Reading a helical groove: how mutations in a small binder change its predicted hold on Gins51

The surface that this binder covers is a shallow, mostly oily strip formed by helices of the target, with charged side chains scattered along its edges. The target is the Gins51 C-terminal domain-containing protein from Candidatus Verstraetearchaeota archaeon. Gins51 proteins belong to the GINS complex, which takes part in DNA replication. The binder is a minibinder of 80 residues. Both the structures and the outcomes described here are computed; nothing has been measured in a laboratory.

Target sequence: MYKHLLDVLNEELESEELSQLPSDFYINVQAYMHSLRDKIKNGSDVEAKLAEAEAKLACEVVGAIVSLRLRKILKHFLVGASGPPKNLLEVELSAYEKISSAIEEFLSLTEKFASLEEGVLAKKILVRFLREVPAFVGVDLKTYGPFKPEDVANIPVINAEALAKRGVAEILG

Starting binder sequence: GLAAEAKSLMRKIEELANAPTLDLDKWGELREQVRDFASKIENATESSPEEIKAAKESLEKILISYVAAFSPKLKAPLAQ

Here is the predicted structure of the unmutated complex.
Amino acid sequence: MYKHLLDVLNEELESEELSQLPSDFYINVQAYMHSLRDKIKNGSDVEAKLAEAEAKLACEVVGAIVSLRLRKILKHFLVGASGPPKNLLEVELSAYEKISSAIEEFLSLTEKFASLEEGVLAKKILVRFLREVPAFVGVDLKTYGPFKPEDVANIPVINAEALAKRGVAEILG
Amino acid sequence: GLAAEAKSLMRKIEELANAPTLDLDKWGELREQVRDFASKIENATESSPEEIKAAKESLEKILISYVAAFSPKLKAPLAQ
């Protein structure tokens, strides 16, 4: 088992992509750590010392494997990939989904600011045109028109007021 | 003997600890040599009790040194 952990760690260090692991990898690590605990408690003096050192080493190697795999998951988010990376184990996929949800929540702040900007810059009012009006650029830098008599349009309040003052449009509300 | 082998294992740990790169295959091979040394201690039926006690003390020092040297080598790549 320990040799297998070193081989896995080596593969994770050598690749920028997640290595393929057996579906029962973490279950087998847990069983292995329990077997070492048993040797520490019930083994000969020599066997217990070996198992204690091996348990410390295995814990650090597994921790390194997990840390490397997490870094690759986070890199996957940073490069803007959609959906989970290949070769995630089920427990890792569950963690991926929670991280994805947290990132989406964080990024939803941009939607709130876009909504506020729309409300400020796009404050518009309905007008009825009384005369023909050629195309013009509103205060929001959008093009409006051309309009014919009796056309109704939703235009920026500032523009609507100027047109109404000139007698070419009537503010409807 | 056991004493000479223990000194050889300590030297190998020092060499790998001072290496500029992390070679997991060499660390794994050295760990197997330490395990073989431990098996020799358990099977040393012809050695005196004093020799066995000294070899067990050397094994403990070897294991402590191995873990203490390996752990920083492992963590350095992860700090990037």

On the target, Y2, L6, L9 and L13 lie along one helical stretch, and L50, A53, L57, V61, A64 and L68 along another. Nearby sit the charged residues D7, K49, E54 and E60. The binder lays its second and third helices against this surface. In helix 2, L24 meets target L9 and N10, R31 pairs with target E54, and A38 rests on target L50. In helix 3, L63, Y66, V67, F70, L74 and L78 supply most of the oily contact, while binder E60 forms a salt bridge with target K49. Each design below is compared with the running best, which at first is the starting binder.

The first mutation is E32->D, in helix 2. E32 has no steady contact with the target. Computed for E32->D: essentially unaltered binding to the target, so the running best stays as it is. D32 does form a salt bridge with target K3, but R31 loses its packing against target E54 in the same model. One may roughly offset the other.

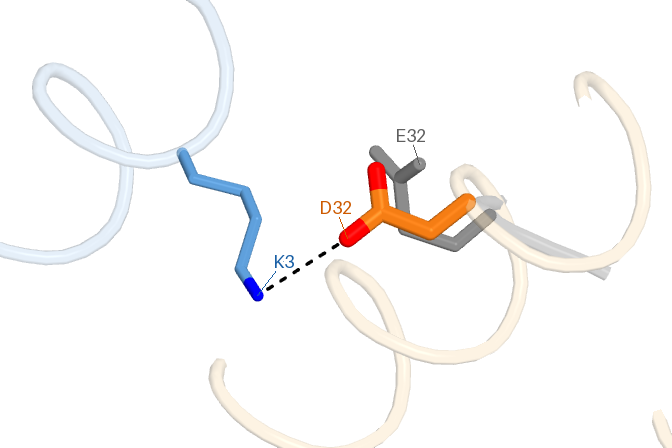
Close-up of E32->D with target K3; the old side chain is gray, the new one orange and the target blue. Each close-up shows one of several predicted models, with close polar atoms joined by dashes; only those that persist from model to model count as bonds in the text.

Next comes L24->H, also in helix 2, where L24 packs against target L9 and N10. The L24->H mutant is predicted to bind the target less avidly than the running best, and it is set aside. H24 keeps N10 but loses L9. A likely reason is that histidine, being more polar than leucine, is a poorer partner for an oily leucine.

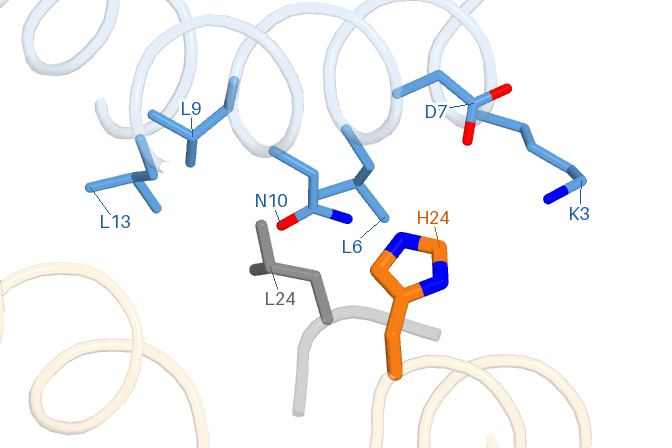
Close-up of L24->H, with target residues K3, L6, D7, L9, N10 and L13.

Consider A38->I + P77->I. In the running best, A38 of helix 2 packs on target L50, and P77, near the end of helix 3, packs on target L13. Relative to the running best, the predicted affinity of this binder for the target is lowered, and neither mutation is kept. I38 touches both V46 and L50, and I77 still meets L13, so the loss isn't for want of contact at these positions. Extra bulk at 38 may fit poorly, but the pair doesn't show which mutation is at fault.

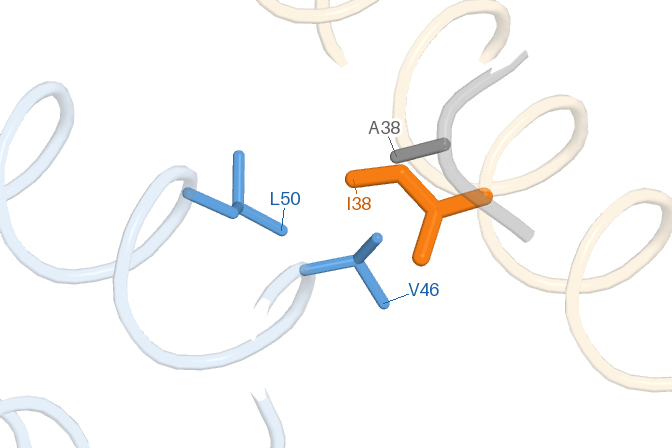
Close-up of A38->I, with target residues V46 and L50.

The next design carries V67->W. V67 sits in helix 3 and packs on target A53 and L57. For the V67->W variant, predicted binding to the target probably persists nearly unchanged, and the running best keeps its valine. W67 reaches K56, L57 and E60 of the target but gives up A53. Its larger aromatic surface seems to exchange one set of neighbors for another without clear profit.

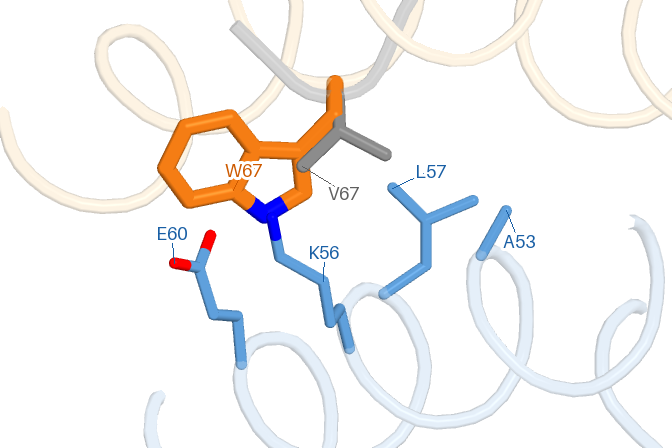
Close-up of V67->W, with target residues A53, K56, L57 and E60.

R35->A + A79->Y changes both helices. R35 in helix 2 lies near target K39, which has the same charge, while A79 at the far end of helix 3 only grazes target R71. With both mutations, the binder is expected to bind about as tightly as before, and the pair isn't adopted. A35 makes only slight contact with target L50, and Y79 still just grazes R71. Removing the like charge could help, yet F70 and L74 lose some oily contacts, so any benefit may be cancelled.

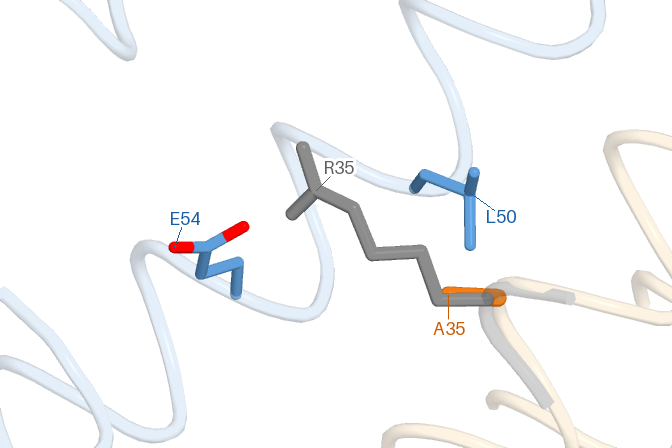
Close-up of R35->A, with target residues L50 and E54.

In F70->Y + Q80->N, the first mutation lies in the oily core of the interface, where F70 packs on target L57 and V61. The second is at the binder's last residue, where Q80 hardly meets target R71. Computed for F70->Y + Q80->N: much weaker binding to the target, so the running best remains. Y70 keeps L57 but loses V61, and N80 is as marginal as Q80 was. The added hydroxyl may sit badly among oily residues, though the two mutations aren't separated.

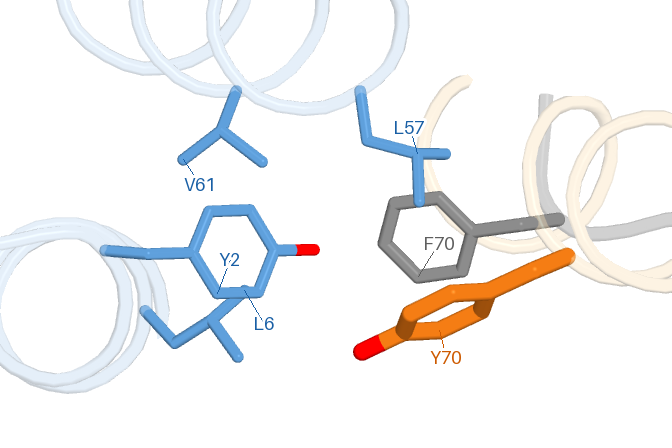
Close-up of F70->Y, with target residues Y2, L6, L57 and V61.

A38->Y + L74->M returns to position 38, where alanine packs on target L50, and adds a change in helix 3, where L74 packs on target L9, E60, V61 and A64. By prediction, the mutant should bind the target far less avidly than the running best, and it is dropped. Y38 spreads over V46, E47 and L50, while M74 loses V61. More contact at 38 again fails to bring a gain, perhaps because a large ring is too bulky there, but the methionine could share the blame.

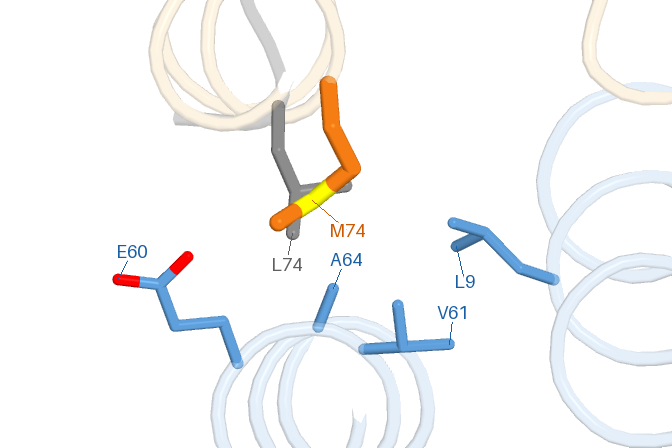
Close-up of L74->M, with target residues L9, E60, V61 and A64.

Consider S71->Y + L78->I, both in helix 3. S71 hydrogen-bonds to target E60. L78 packs on target A64, S67 and L68, and its backbone hydrogen-bonds to target R71. Relative to the running best, the predicted affinity of this binder is greatly lowered, and the pair is rejected. The model doesn't settle on a reliable placement for this design, so its new contacts can't be read, and neither mutation can be singled out.

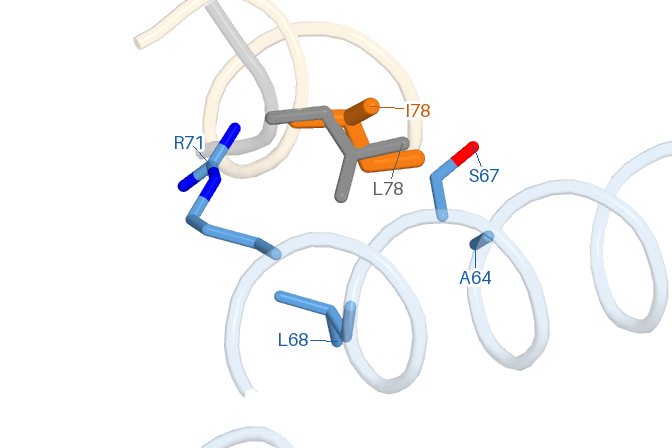
Close-up of L78->I, with target residues A64, S67, L68 and R71.

L59->R affects the first half of helix 3, where L59 lies at the rim and makes only marginal contact with target V46. For the L59->R variant, predicted binding to the target probably deteriorates badly, so leucine stays. R59 does pack on V46, but E42 loses its hydrogen bond to target S44, K56 loses V46 and L63 loses A53. A positive charge is probably a poor match for oily V46.

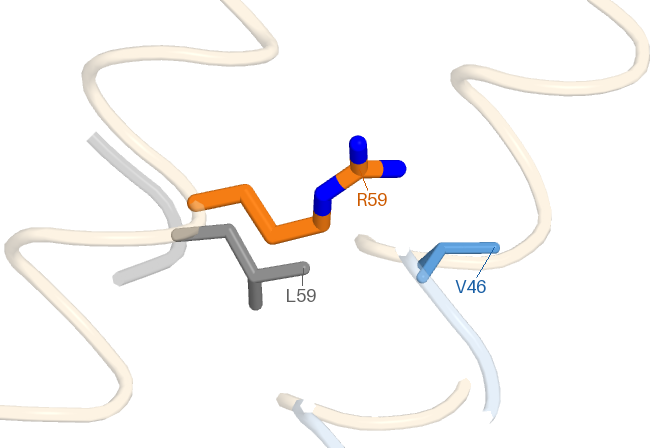
Close-up of L59->R, with target residue V46.

A38->E tests position 38 alone, replacing the small alanine that packs on target L50. With A38->E, the binder is expected to bind far less tightly, and alanine is retained. No trustworthy arrangement of the interface emerges, so there are no new contacts to describe. The likely problem is a larger, negatively charged side chain facing an oily leucine.

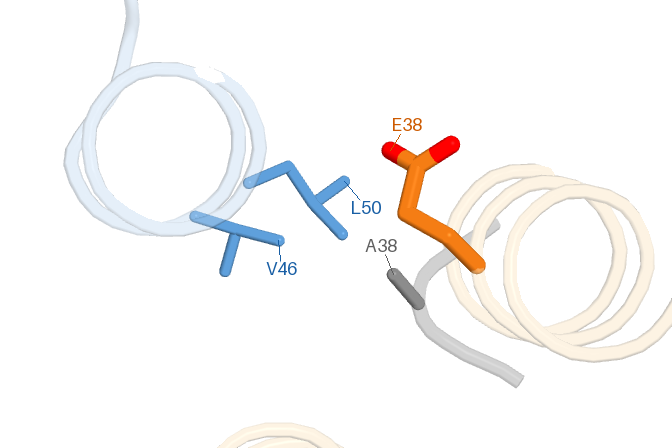
Close-up of A38->E, with target residues V46 and L50.

P72->R lies in helix 3 at a residue with no steady target contact. Computed for P72->R: tighter binding to the target. This design becomes the running best, and R72 is carried forward. Yet R72 doesn't steadily touch the target either. Elsewhere, V67 gains target K56, L74 loses L9 and V61, and E42 comes near the like-charged E47. These contacts don't explain the improvement.

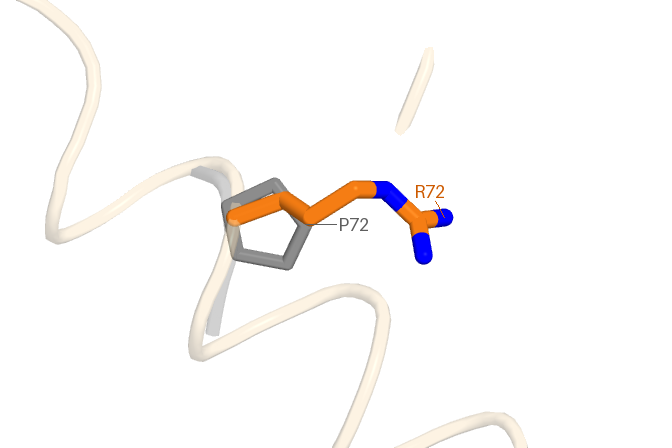
Close-up of P72->R, where no target residue is near enough to be drawn.

Built on that design, Q33->E + E42->L changes two residues of helix 2. Q33 has no steady contact; E42 hydrogen-bonds to target S44, packs on V46 and lies near E47. The mutant should, by prediction, bind the target much as the running best does, and it doesn't replace it. E33 remains without steady contact, while L42 keeps only V46. Losing the hydrogen bond may be balanced by removing a negative charge from beside E47.

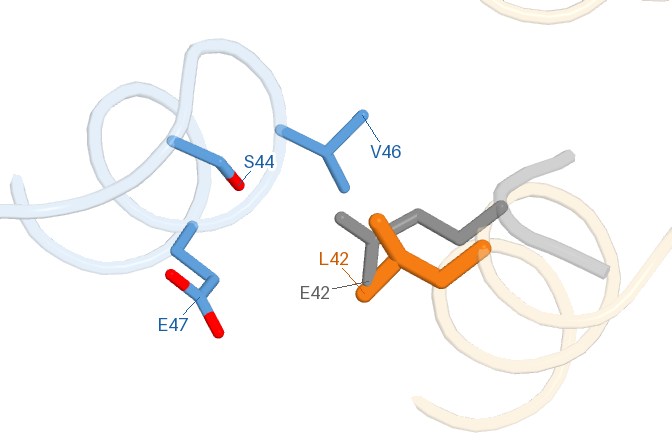
Close-up of E42->L, with target residues S44, V46 and E47.

Consider L59->F, at the rim position where leucine only lightly meets target V46. Relative to the running best, the predicted affinity of this binder for the target is neither clearly raised nor clearly lowered, and the mutation isn't taken up. F59 packs on V46 and L50, but A38 gives up its own contact with L50. The oily ring suits these neighbors, though it may partly duplicate what alanine was doing.

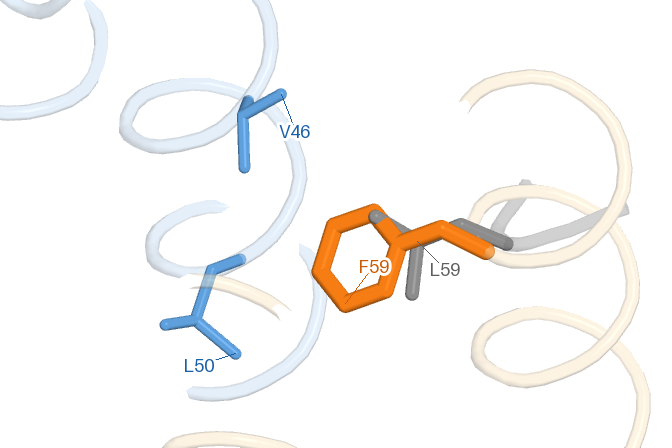
Close-up of L59->F, with target residues V46 and L50.

V67->W now appears again, this time alongside R72. Here V67 packs on target A53, K56 and L57. For this V67->W variant, predicted binding to the target probably deteriorates, and valine is kept. W67 packs on K56, L57 and E60, once more without A53. The bulky ring may simply be a less suitable neighbor for that small alanine than valine is.

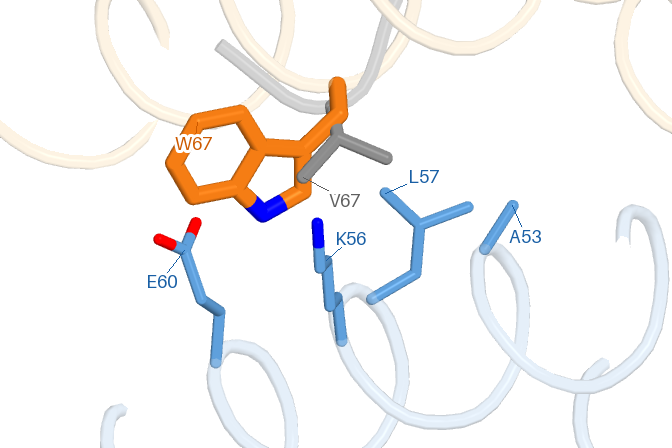
Close-up of V67->W in the newer background, with target residues A53, K56, L57 and E60.

E42->D shortens an acidic side chain in helix 2 that hydrogen-bonds to target S44, packs on V46 and lies near E47. With E42->D, the binder is expected to bind about as tightly, so the running best doesn't change. D42 still meets V46 and still faces the like charge of E47, but the hydrogen bond to S44 is gone. That bond probably contributes little overall.

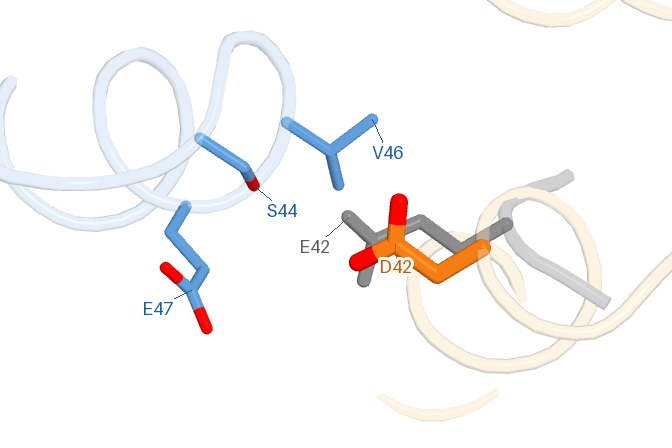
Close-up of E42->D, with target residues S44, V46 and E47.

S71->N replaces the helix 3 serine that hydrogen-bonds to target E60. Computed for S71->N: practically unaltered binding to the target, and serine remains. N71 packs on E60 without the hydrogen bond. Both side chains are small and polar, which may be why the exchange matters so little.

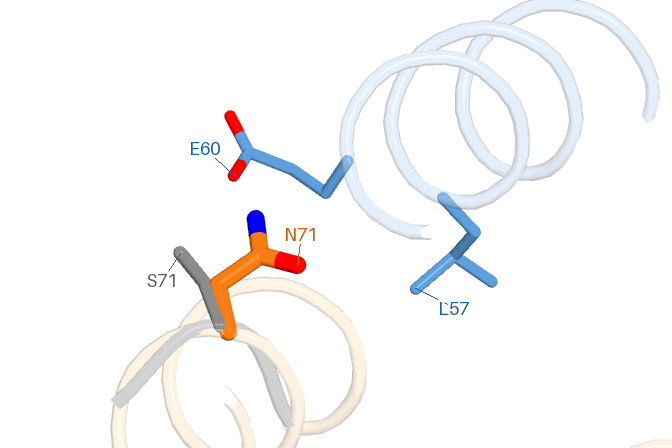
Close-up of S71->N, with target residues L57 and E60.

R31->W + P77->Q pairs a central residue of helix 2 with one near the end of helix 3. R31 packs on target Y2 and E54 and forms a salt bridge with E54; P77 has no steady contact in the running best. By prediction, the mutant should bind the target more avidly than the running best, so W31 and Q77 are both carried forward. W31 gives up the salt bridge but covers Y2, L50, A53, E54 and L57, and Q77 packs on L13. A broad aromatic side chain suits this oily patch, though the shares of the two mutations can't be separated.

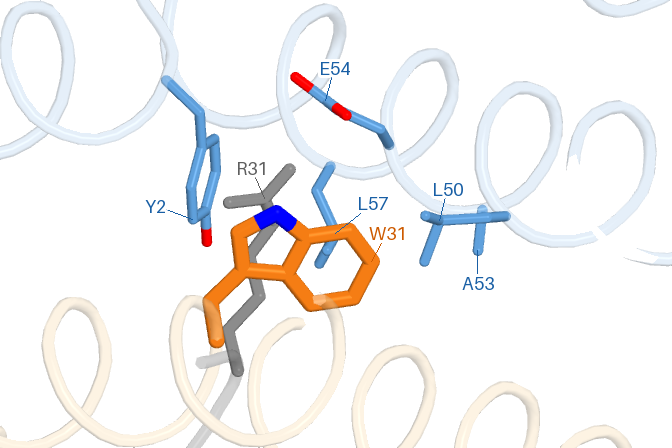
Close-up of R31->W, with target residues Y2, L50, A53, E54 and L57.

W31->Y + S71->R starts from that newer design. W31 packs on target Y2, L50, A53, E54 and L57, and S71 hydrogen-bonds to target E60. Consider the pair together: relative to the running best, the predicted affinity is neither clearly raised nor clearly lowered, and W31 and S71 stay. Y31 keeps Y2, E54 and L57 and hydrogen-bonds to E54, but loses L50 and A53. R71 forms a salt bridge with E60. The new polar contacts may make up for the lost oily ones.

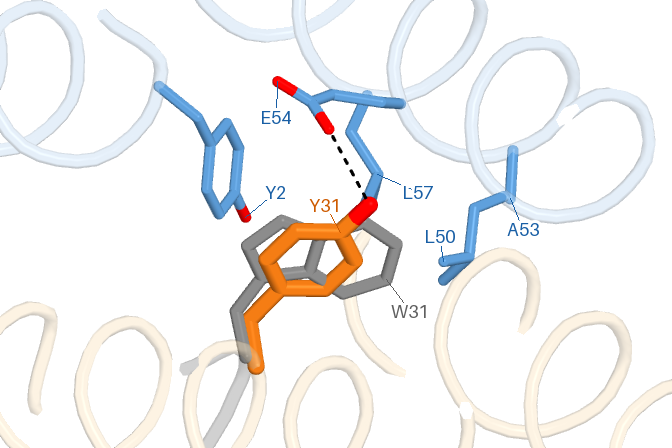
Close-up of W31->Y, with target residues Y2, L50, A53, E54 and L57.

The overall best is therefore the starting binder with P72->R, R31->W and P77->Q, and its predicted binding is far better than that of the start.

Final binder sequence: GLAAEAKSLMRKIEELANAPTLDLDKWGELWEQVRDFASKIENATESSPEEIKAAKESLEKILISYVAAFSRKLKAQLAQ

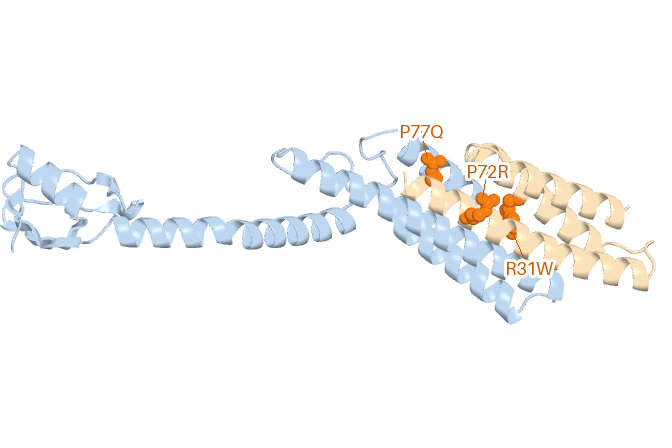
The whole final complex, with the target pale blue, the binder pale orange and the side chains that differ from the start shown as orange spheres.

What does this target want from a binder? The predictions favor an oily face along helices 2 and 3. Leucine at 24 is preferred to histidine, and valine at 67 is at least as good as tryptophan in both backgrounds. Position 31 favors a broad aromatic residue over Y2, E54 and L57 of the target, with tryptophan also covering L50 and A53, though its benefit was seen only together with Q77. Position 38 favors small, uncharged alanine: glutamate alone is costly, and the larger isoleucine and tyrosine appear only in weaker pairs. Position 59 accepts leucine or phenylalanine but not arginine. Phenylalanine at 70 and leucine at 74 and 78 are sensible to keep, although their replacements were never tested alone.

Polar positions at the edge look more forgiving. Position 42 tolerates aspartate, and also leucine when paired with E33; position 71 tolerates asparagine, and arginine when paired with Y31. Arginine at 72 is favored for reasons the contacts don't reveal. Above all, the predictions advise against placing charge on the oily strip, and against assuming that a larger side chain or one more salt bridge must strengthen binding.